Target, a HET-domain-containing protein from Helotiales: MRLLQYNNDGELSLTKDFIGDEIPKYTVLSHTWGADTEEVTYRDLINSTGKSKVGYEKIRFCGGQARRDDLHNFWVDTCCINKSSDRELSEAINSMFRWYRKAAKCYVYLTDVSTNDQIDLSLQPWEAAFGNSRWFTRGWTLQELIAPLSVEFFYSNGNRLGDKKSLEGQLHKITGIPVSALQSSPLSEFSFDERIS

Starting antibody Fv, with heavy (HC) and light (LC) chains each numbered sequentially: VH: EVQLVESGGGLVQPGGSLRLSCAASGFNFSLFPMSWVRQAPGKGLEWVANIKPIVSKTYYLDSLKGRFTISRDNAKNSLYLQMNSLRAEDTAVYYCARQLPFQSDALDPWGQGTLVTVSS VL: DIQMTQSPSSLSASVGDRVTITCRASQGIDSDLAWYQQKPGKAPKLLLYAADSLQSGVPSRFSGSGSGTDFTLTISSLQPEDFATYYCQQDYGLPWTFGQGTKVEIK

Predicted structure:
């Protein structure tokens, strides 16, 4: 498992490939992908390029939020996986549920949900935008919601919207996921943990 | 290698039923969303149904709701499509397909398809 | 539902030609577009996803571009194995919809 961190110069860098017990504490970004040319890739990080890409904002958000939570390592699927390596891609697919589960925190960055002025809020327009977010329609997002114990949701501006506990009712309504599965991991209902490993 | 093999197609009279099966191998089937896509003879592609892996939540083309049921058996690495009240317009090759990992819903791979013919 | 319109419906080309196929969505779909190749009697094969991301094992002569509503598939130098029907598909929202297809034939 390869992670992201900031070095002493404040530059974003990839770690070595950690194995087993040597994996440090980390956060994980959950996001919808944009165009390949607008996402920061593994190759971008090796070449020290990609800061001008639209997708770099998601990386900056994730690293900034991790630092606010006193965490120094983070994981982003678009750039932490070398997708040109069939071996590495296959390992990531088979490990992703476990990697999301073992994350200290999962940050969901909702690029299609904007804050409104709370002073004027009588209609709750964020609830409609939240429920209509494309994040919920992606086939793999439900694993990213269920696996981590801590899931925090953020608006497009980086402000916190809520978490898996405080939004439990809305999450059940949107996804149909049972409240028991949203609460703390009865993994036997989903048959993933030991059979995946 | 990843493989998807459909079966259960054939000739059926209007109003009849068929159950299609798709046997999956070479990947961890229980992790992946799966779809059925159909193609009428000489026509384009039409998405039919999708099933999510974790809570088995299902989605259908609106015109097929109530007639078609997608299901999965993760222990058997199998995807199913139950088709009831079949009509002539349901005549097509039916493909099972796996969704890509990592937040793309594009389909790879596809099975070779199974032909369903609805005719008197 | 999001309708996908391909142009042209068919084209004739020679080996070595540059081929361009367009796909238009009835509403903005960001970059949530895939391209498939289908040969007669065969299943579709994924070429590109996310508008411009090349699928593993697909030759680099295939490329994609576009965002929003207008998308393009380009084959930089057509090869004999590239004579097929090509489909675009949006994966922005359910129901996922395909273009009607573009048949690329030998001139």
């Amino acid at each position: 498992m390869r992670l992201l961190q900031y070095n002493n110069d404040g530059e974003l860098s990839l770690t070595k490939d950690f194995i087993g017990d040597e994996i440090p504490k980390y956060t994980v970004l959950s996001h919808t992908w944009g165009a390949d040319t607008e996402e920061v890739t593994y190759r971008d990080l090796i070449n020290s390029t990609g800061k001008s890409k639209v997708g770099y904002e998601k990386i900056r958000f994730c690293g900034g939020q991790a630092r606010r939570d006193d965490l120094h390592n983070f994981w982003v699927d678009t750039c932490c996986i070398n997708k040109s390596s069939d071996r590495e891609l296959s390992e990531a697919i088979n490990s992703m549920f476990r990697w999301y589960r073992k994350a200290a925190k999962c940050y969901v960055y909702l690029t299609d949900v904007s804050t409104n002025d709370q002073i004027d809020l009588s209609l709750q327009p964020w609830e409609a935008a939240f429920g209509n977010s494309r994040w919920f329609t992606r086939g793999w997002t439900l694993q990213e919601l269920i696996a981590p114990l801590s899931v925090e949701f953020f608006y497009s501006n980086g402000n916190r919207l809520g978490d898996k506990k405080s939004l439990e009712g809305q999450l059940h309504k949107i996804t149909g996921i049972p409240v028991s599965a949203l609460q703390s991991s009865p993994l036997s209902e989903f048959s993933f943990d030991e059979r995946i490993s | 290698e990843v493989q998807l093999v459909e079966s259960g197609g054939g000739l059926v009279q209007p109003g009849g039923s068929l159950r299609l099966s798709c046997a999956a191998s070479g990947f961890n089937f229980s992790l992946f969303p799966m779809s059925w896509v159909r193609q009428a003879p000489g026509k384009g592609l039409e998405w039919v149904a999708n099933i999510k892996p974790i809570v088995s939540k299902t989605y259908y083309l609106d015109s097929l709701k109530g007639r078609f049921t997608i299901s999965r058996d993760n222990a058997k690495n199998s995807l199913y499509l139950q088709m009831n009240s079949l009509r002539a317009e349901d005549t097509a090759v039916y493909y099972c397909a796996r969704q890509l990992p990592f937040q793309s819903d594009a389909l790879d791979p596809w099975g070779q398809g199974t032909l369903v013919t609805v005719s008197s | 539902d999001i309708q996908m319109t391909q142009s042209p419906s068919s084209l004739s080309a020679s080996v070595g030609d540059r081929v361009t196929i367009t796909c238009r969505a009835s509403q903005g779909i960001d970059s949530d577009l895939a391209w498939y190749q289908q040969k007669p009697g065969k299943a579709p094969k994924l070429l590109l996803y996310a508008a411009d991301s090349l699928q593993s094992g697909v030759p680099s002569r295939f490329s994609g571009s576009g965002s929003g509503t207008d998308f393009t598939l380009t084959i930089s130098s057509l090869q004999p194995e590239d004579f097929a029907t090509y489909y675009c598909q949006q994966d922005y929202g359910l129901p996922w919809t395909f273009g009607q297809g573009t048949k690329v034939e030998i001139k």

All structures and binding outcomes here were computed, and none was measured in an experiment.

## Round 1

With HC K57V and LC S31R, predicted affinity increased, making this variant the running best. In CDR-H2, the lysine had lain against target T175, whereas the valine met target I177, a plausible hydrophobic match. LC R31 touched target A35 just as the serine had.

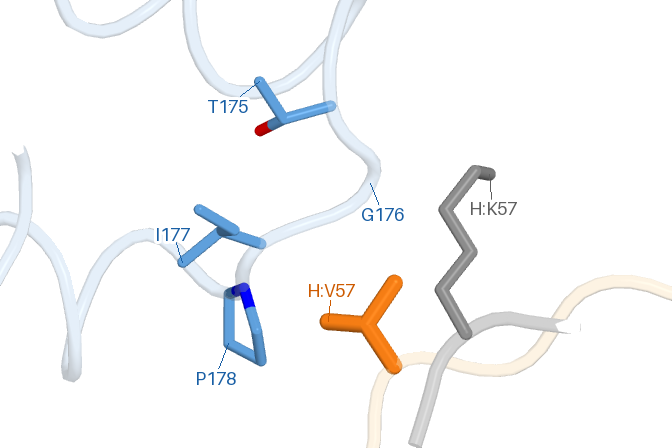
HC K57V near target T175 and I177, with the old side chain gray, the new one orange and target residues blue. Throughout, dashed lines are the polar contacts of just the one model drawn; the text follows the consensus of the predictions, so the two can differ.

## Round 2

HC S30G, V57K and L100M with LC D30S were predicted to bind far more weakly, and were discarded. No reliable pose emerged. The replaced residues had supplied hydrophobic contact from HC V57 to target I177, contact from HC S30 to target F192 and a salt bridge from LC D30 to target R134, but which change mattered was unclear.

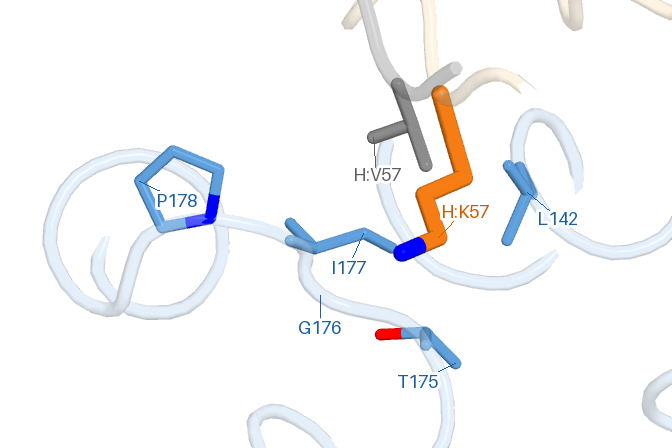
HC V57K beside target T175, G176 and I177.

## Round 3

HC S30F, F32Y and F102M together raised predicted affinity and were carried forward. HC F30 reached target F190, while HC Y32 kept target W140 but left I93. In CDR-H3, M102 retained target W33 and M96 and exchanged I81, L89 and I93 for W140. Flexible methionine may have suited this hydrophobic pocket, though its contribution was not isolated.

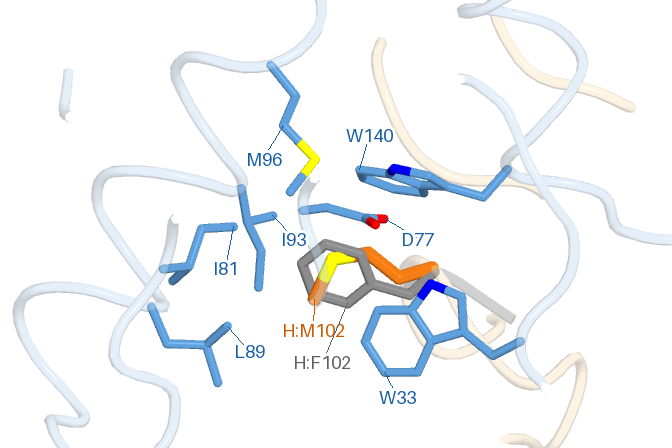
HC F102M among target W33, I93, M96 and W140.

## Round 4

Predicted affinity fell sharply with HC F30V, I54D and S104T, so the running best stood. The complex could not be modelled with confidence. HC I54 had rested against target F97, Q143 and F190, and an aspartate there would probably pay heavily for burying its charge. Valine also shortened the HC residue 30 side chain that had reached target F190.

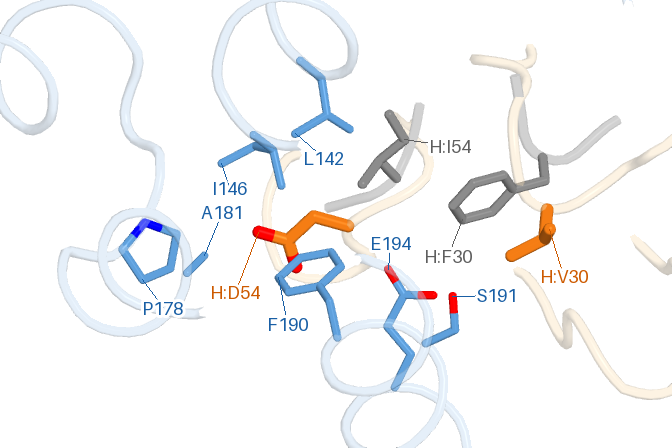
HC I54D and F30V near target L142, I146 and F190.

## Round 5

The variant carrying HC N28Q, K52L and P53G with LC D30S was predicted to bind more tightly and became the running best. HC L52 kept the lysine's contact with target L142, plausibly a better partner for an uncharged side chain. The longer HC Q28 settled against target N94, which asparagine had only grazed. HC G53 and LC S30 made marginal contacts.

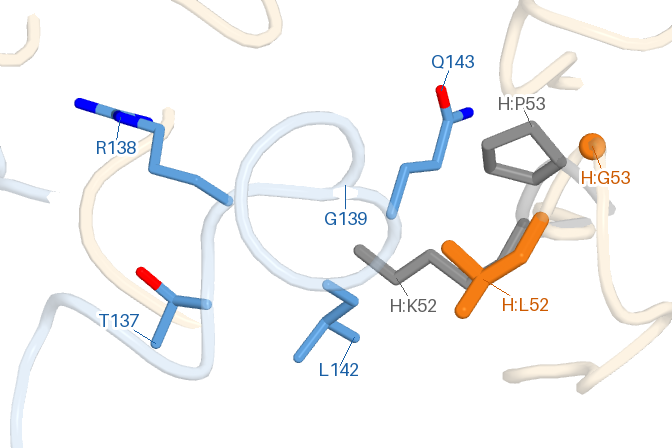
HC K52L and P53G beside target G139, L142 and Q143.

## Round 6

HC Y32V, P33T and P101V greatly decreased predicted affinity and were dropped. HC residues 32, 101 and 102 all lost contact with target W140, and HC T33 only brushed target G139. The result suggested that enclosing the exposed tryptophan mattered, although removing two prolines could also have loosened the loops.

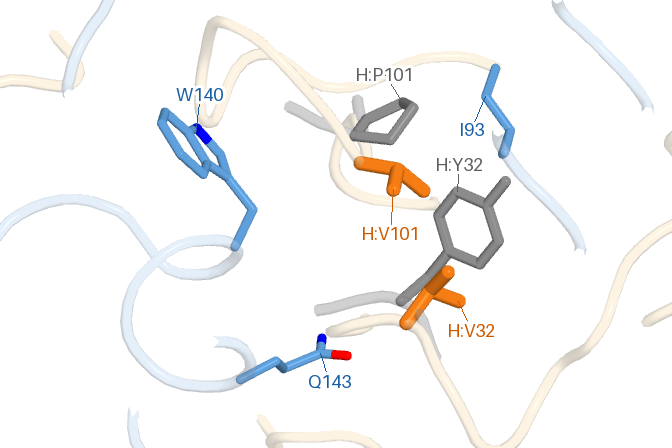
HC P101V and Y32V around target I93, W140 and Q143.

## Round 7

HC P33I and Q99L with LC S53G left predicted affinity about the same, and the running best was retained. HC I33 added target Q143 to its contact with G139. Perhaps offsetting this, LC G53 gave up a hydrogen bond to target D36, and CDR-H1 lost contacts with target W140. Neither residue at HC 99 steadily touched the target.

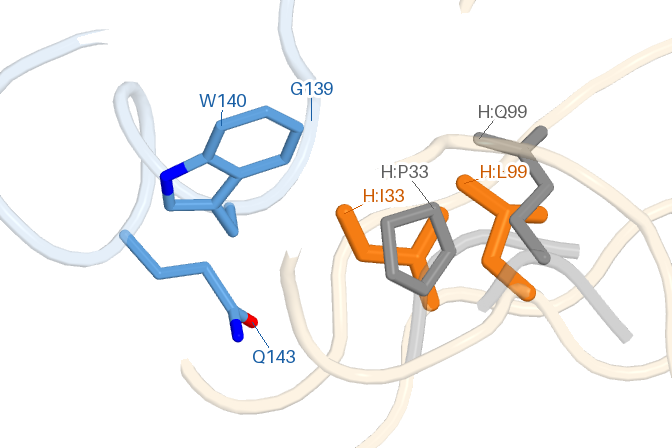
HC P33I and Q99L with target G139, W140 and Q143.

## Round 8

The combination of HC L31W, I54L and S104G was predicted to bind more weakly and was set aside. HC W31 spread onto target M96 and Y100, and HC L54 reached target I146 and A147. In CDR-H3, however, M102 lost target W140, and Q103 lost a backbone hydrogen bond to target R138. The broader contact may have come at that loop's expense.

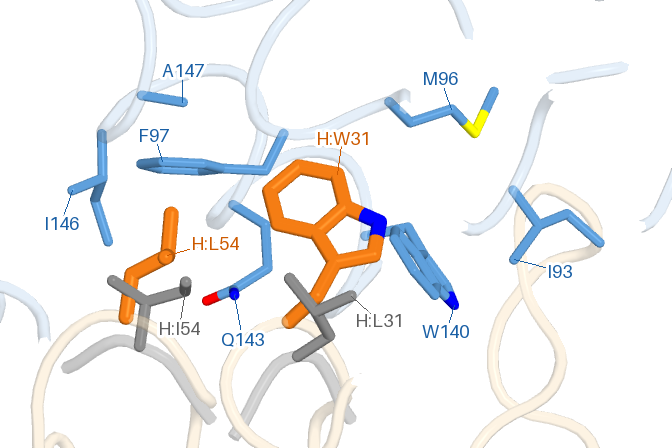
HC L31W and I54L near target M96, F97, W140 and I146.

## Round 9

A large decrease in predicted affinity followed HC L31F, L52I and I54L, and none was kept. The contacts did not explain it: HC F31 preserved the leucine's partners, HC I52 added target G139 and Q143, and HC L54 added target I146. Like round 8, this round paired an aromatic HC residue 31 with L54, so either could have been a poor fit.

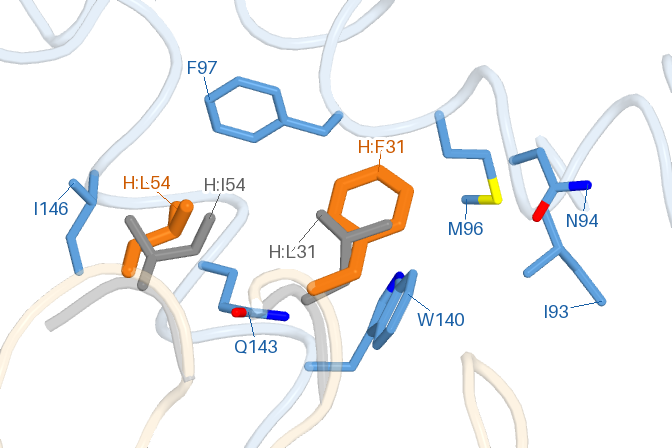
HC L31F and I54L near target N94, F97, Q143 and I146.

## Round 10

HC Q99L and LC S53G made no appreciable difference to predicted affinity, leaving the running best in place. HC residue 99 again had no stable partner. The hydrogen bond from LC S53 to target D36 disappeared and appeared dispensable, as exposed polar contacts often are when water can replace them.

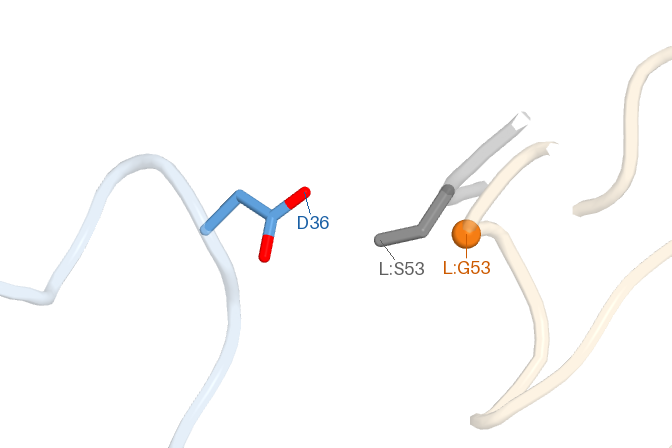
LC S53G beside target D36.

## Round 11

HC P33I and S104R with LC S53G were predicted to bind more tightly, giving a new running best. HC I33 stayed on target G139, and LC G53 again released target D36. HC R104 grazed target W33 and I93, whereas serine had grazed R138. Comparison with round 7, which had HC Q99L in place of S104R, pointed tentatively to the arginine, but its light contacts offered little explanation.

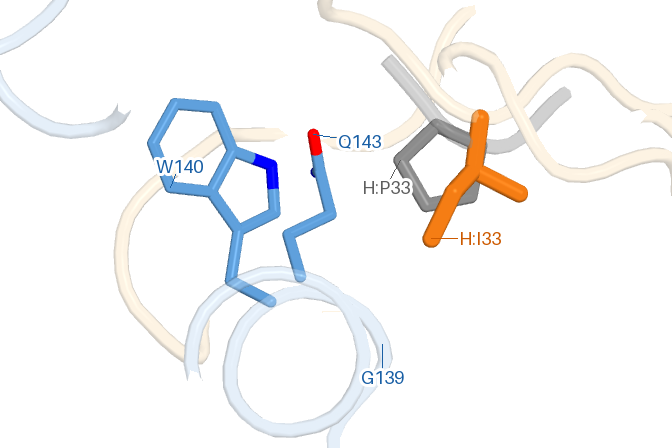
HC P33I beside target G139, W140 and Q143.

## Round 12

With HC Q28L, P101E and R104L plus LC D91R, predicted affinity dropped steeply, and the variant was rejected. It yielded no dependable pose, but two mutations looked chemically costly. LC D91R replaced a salt-bridge partner of target R138 with a like charge, and HC P101E put a carboxylate where proline had nestled against target I93 and W140.

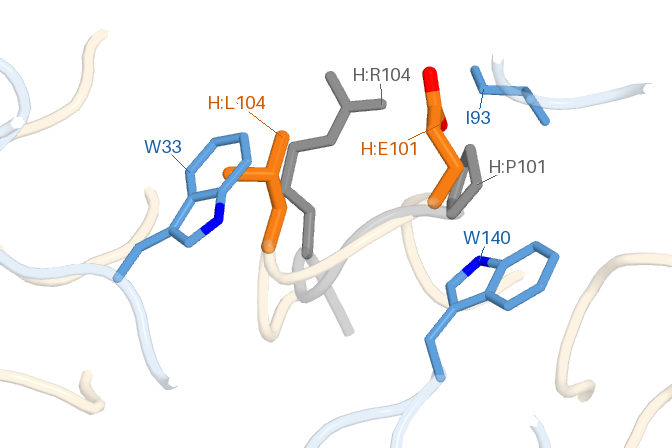
HC P101E and R104L near target W33, I93 and W140.

## Round 13

HC I33M, L52W and P101Y with LC R31F decreased predicted affinity and went no further. HC W52 gained a hydrogen bond to the backbone of target G139, but HC Y101 exchanged target W140 for L89, and HC Y59 lost its hydrogen bond to the backbone of target T175. The bulkier rings may have shifted the fit. HC M33 and LC F31 kept their predecessors' partners.

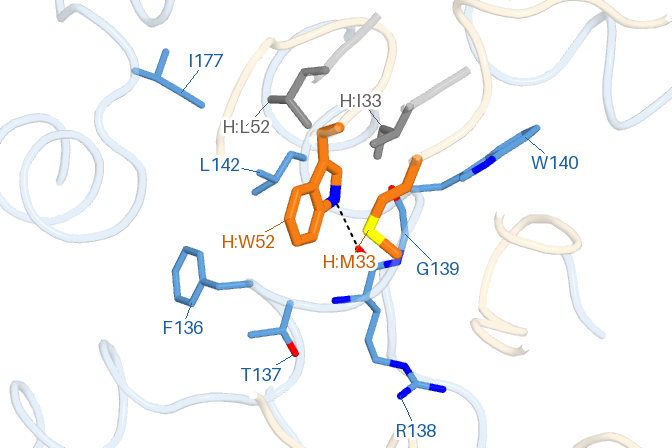
HC L52W and I33M near target G139, W140 and L142.

## Round 14

Weaker binding was predicted for HC F30G and Y59N with LC S30D and Y92R, so the running best held. The short HC N59 no longer bonded to the backbone of target T175. LC R92 still lay against target R134, but now brought like charges together, and LC D30 formed no compensating salt bridge. HC residue 30 lacked steady contact before and after.

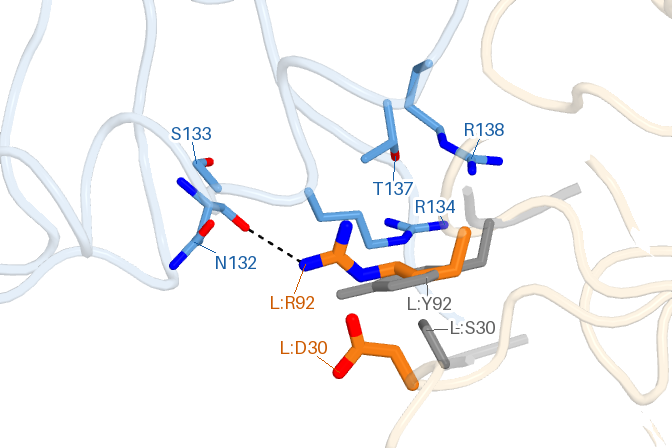
LC Y92R and S30D near target R134, T137 and R138.

## Round 15

HC Y59N and L100V with LC D91S and Y92L were predicted to bind much more weakly and were abandoned. No trustworthy pose was obtained. The mutations removed the LC D91 carboxylate that paired with target R138, the LC Y92 ring against target R134 and the HC Y59 side chain that reached target T175. As in round 12, losing the salt bridge was a plausible cause, though not an isolated one.

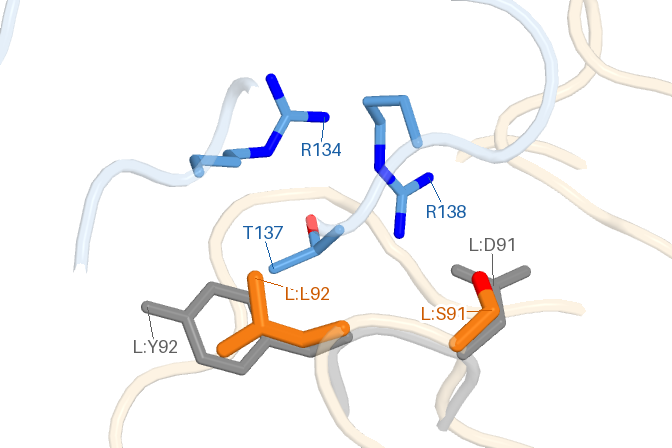
LC Y92L and D91S, laid onto the earlier design's pose, near target R134 and R138.

## Round 16

Predicted affinity decreased greatly with HC M102Y and LC S30Q, and both were discarded. HC Y102 touched the same target residues as methionine, namely W33, D77, I93 and M96. LC Q30 gained a hydrogen bond to target R134, while LC D32 stopped packing against target R138. These changes hardly explained so large a fall. Phenylalanine had occupied this pocket earlier, so burial of the tyrosine hydroxyl was one possible cost.

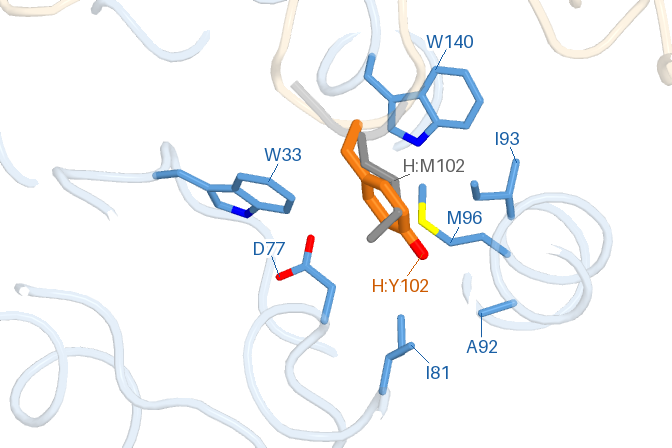
HC M102Y among target W33, D77, I93 and M96.

## What the predictions favored

The round 11 design was the best overall and was predicted to bind far more tightly than the starting antibody, with a confidently modelled interface. It carried HC N28Q, S30F, F32Y, P33I, K52L, P53G, K57V, F102M and S104R, and LC D30S, S31R and S53G.

Its sequence: VH: EVQLVESGGGLVQPGGSLRLSCAASGFQFFLYIMSWVRQAPGKGLEWVANILGIVSVTYYLDSLKGRFTISRDNAKNSLYLQMNSLRAEDTAVYYCARQLPMQRDALDPWGQGTLVTVSS VL: DIQMTQSPSSLSASVGDRVTITCRASQGISRDLAWYQQKPGKAPKLLLYAADGLQSGVPSRFSGSGSGTDFTLTISSLQPEDFATYYCQQDYGLPWTFGQGTKVEIK

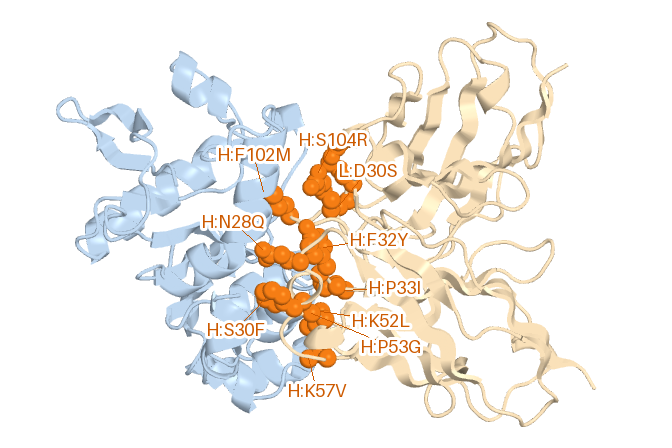
The whole final complex, with the target pale blue, the binder pale orange and side chains that differ from the start as orange spheres.

The predictions favored closely fitted, largely nonpolar side chains over the target's hydrophobic surface. HC Y32 and P101 flanked target W140, and HC M102 occupied the pocket formed by target W33, I93 and M96. HC L31 and I54 covered target F97, with the L31 backbone bonding to target Q143. Aliphatic HC L52 and V57 met target L142 and I177.

The target's basic patch called for acidic partners: LC D32 bridged to target R134 and R138, and LC D91 and HC D105 to R138. Tyrosines were favored at LC 92, against target R134, and at HC 59, within reach of the target T175 backbone. The hydrogen bond from LC S53 to target D36 was expendable.

Because mutations came in groups, the warnings remained inferences. The predictions argued against acidic residues at HC 54 or 101, loss of the acid at LC 91, a positive charge at LC 92, and larger aromatic side chains at HC 31, 52 or 101 or tyrosine at HC 102, even where they added contacts.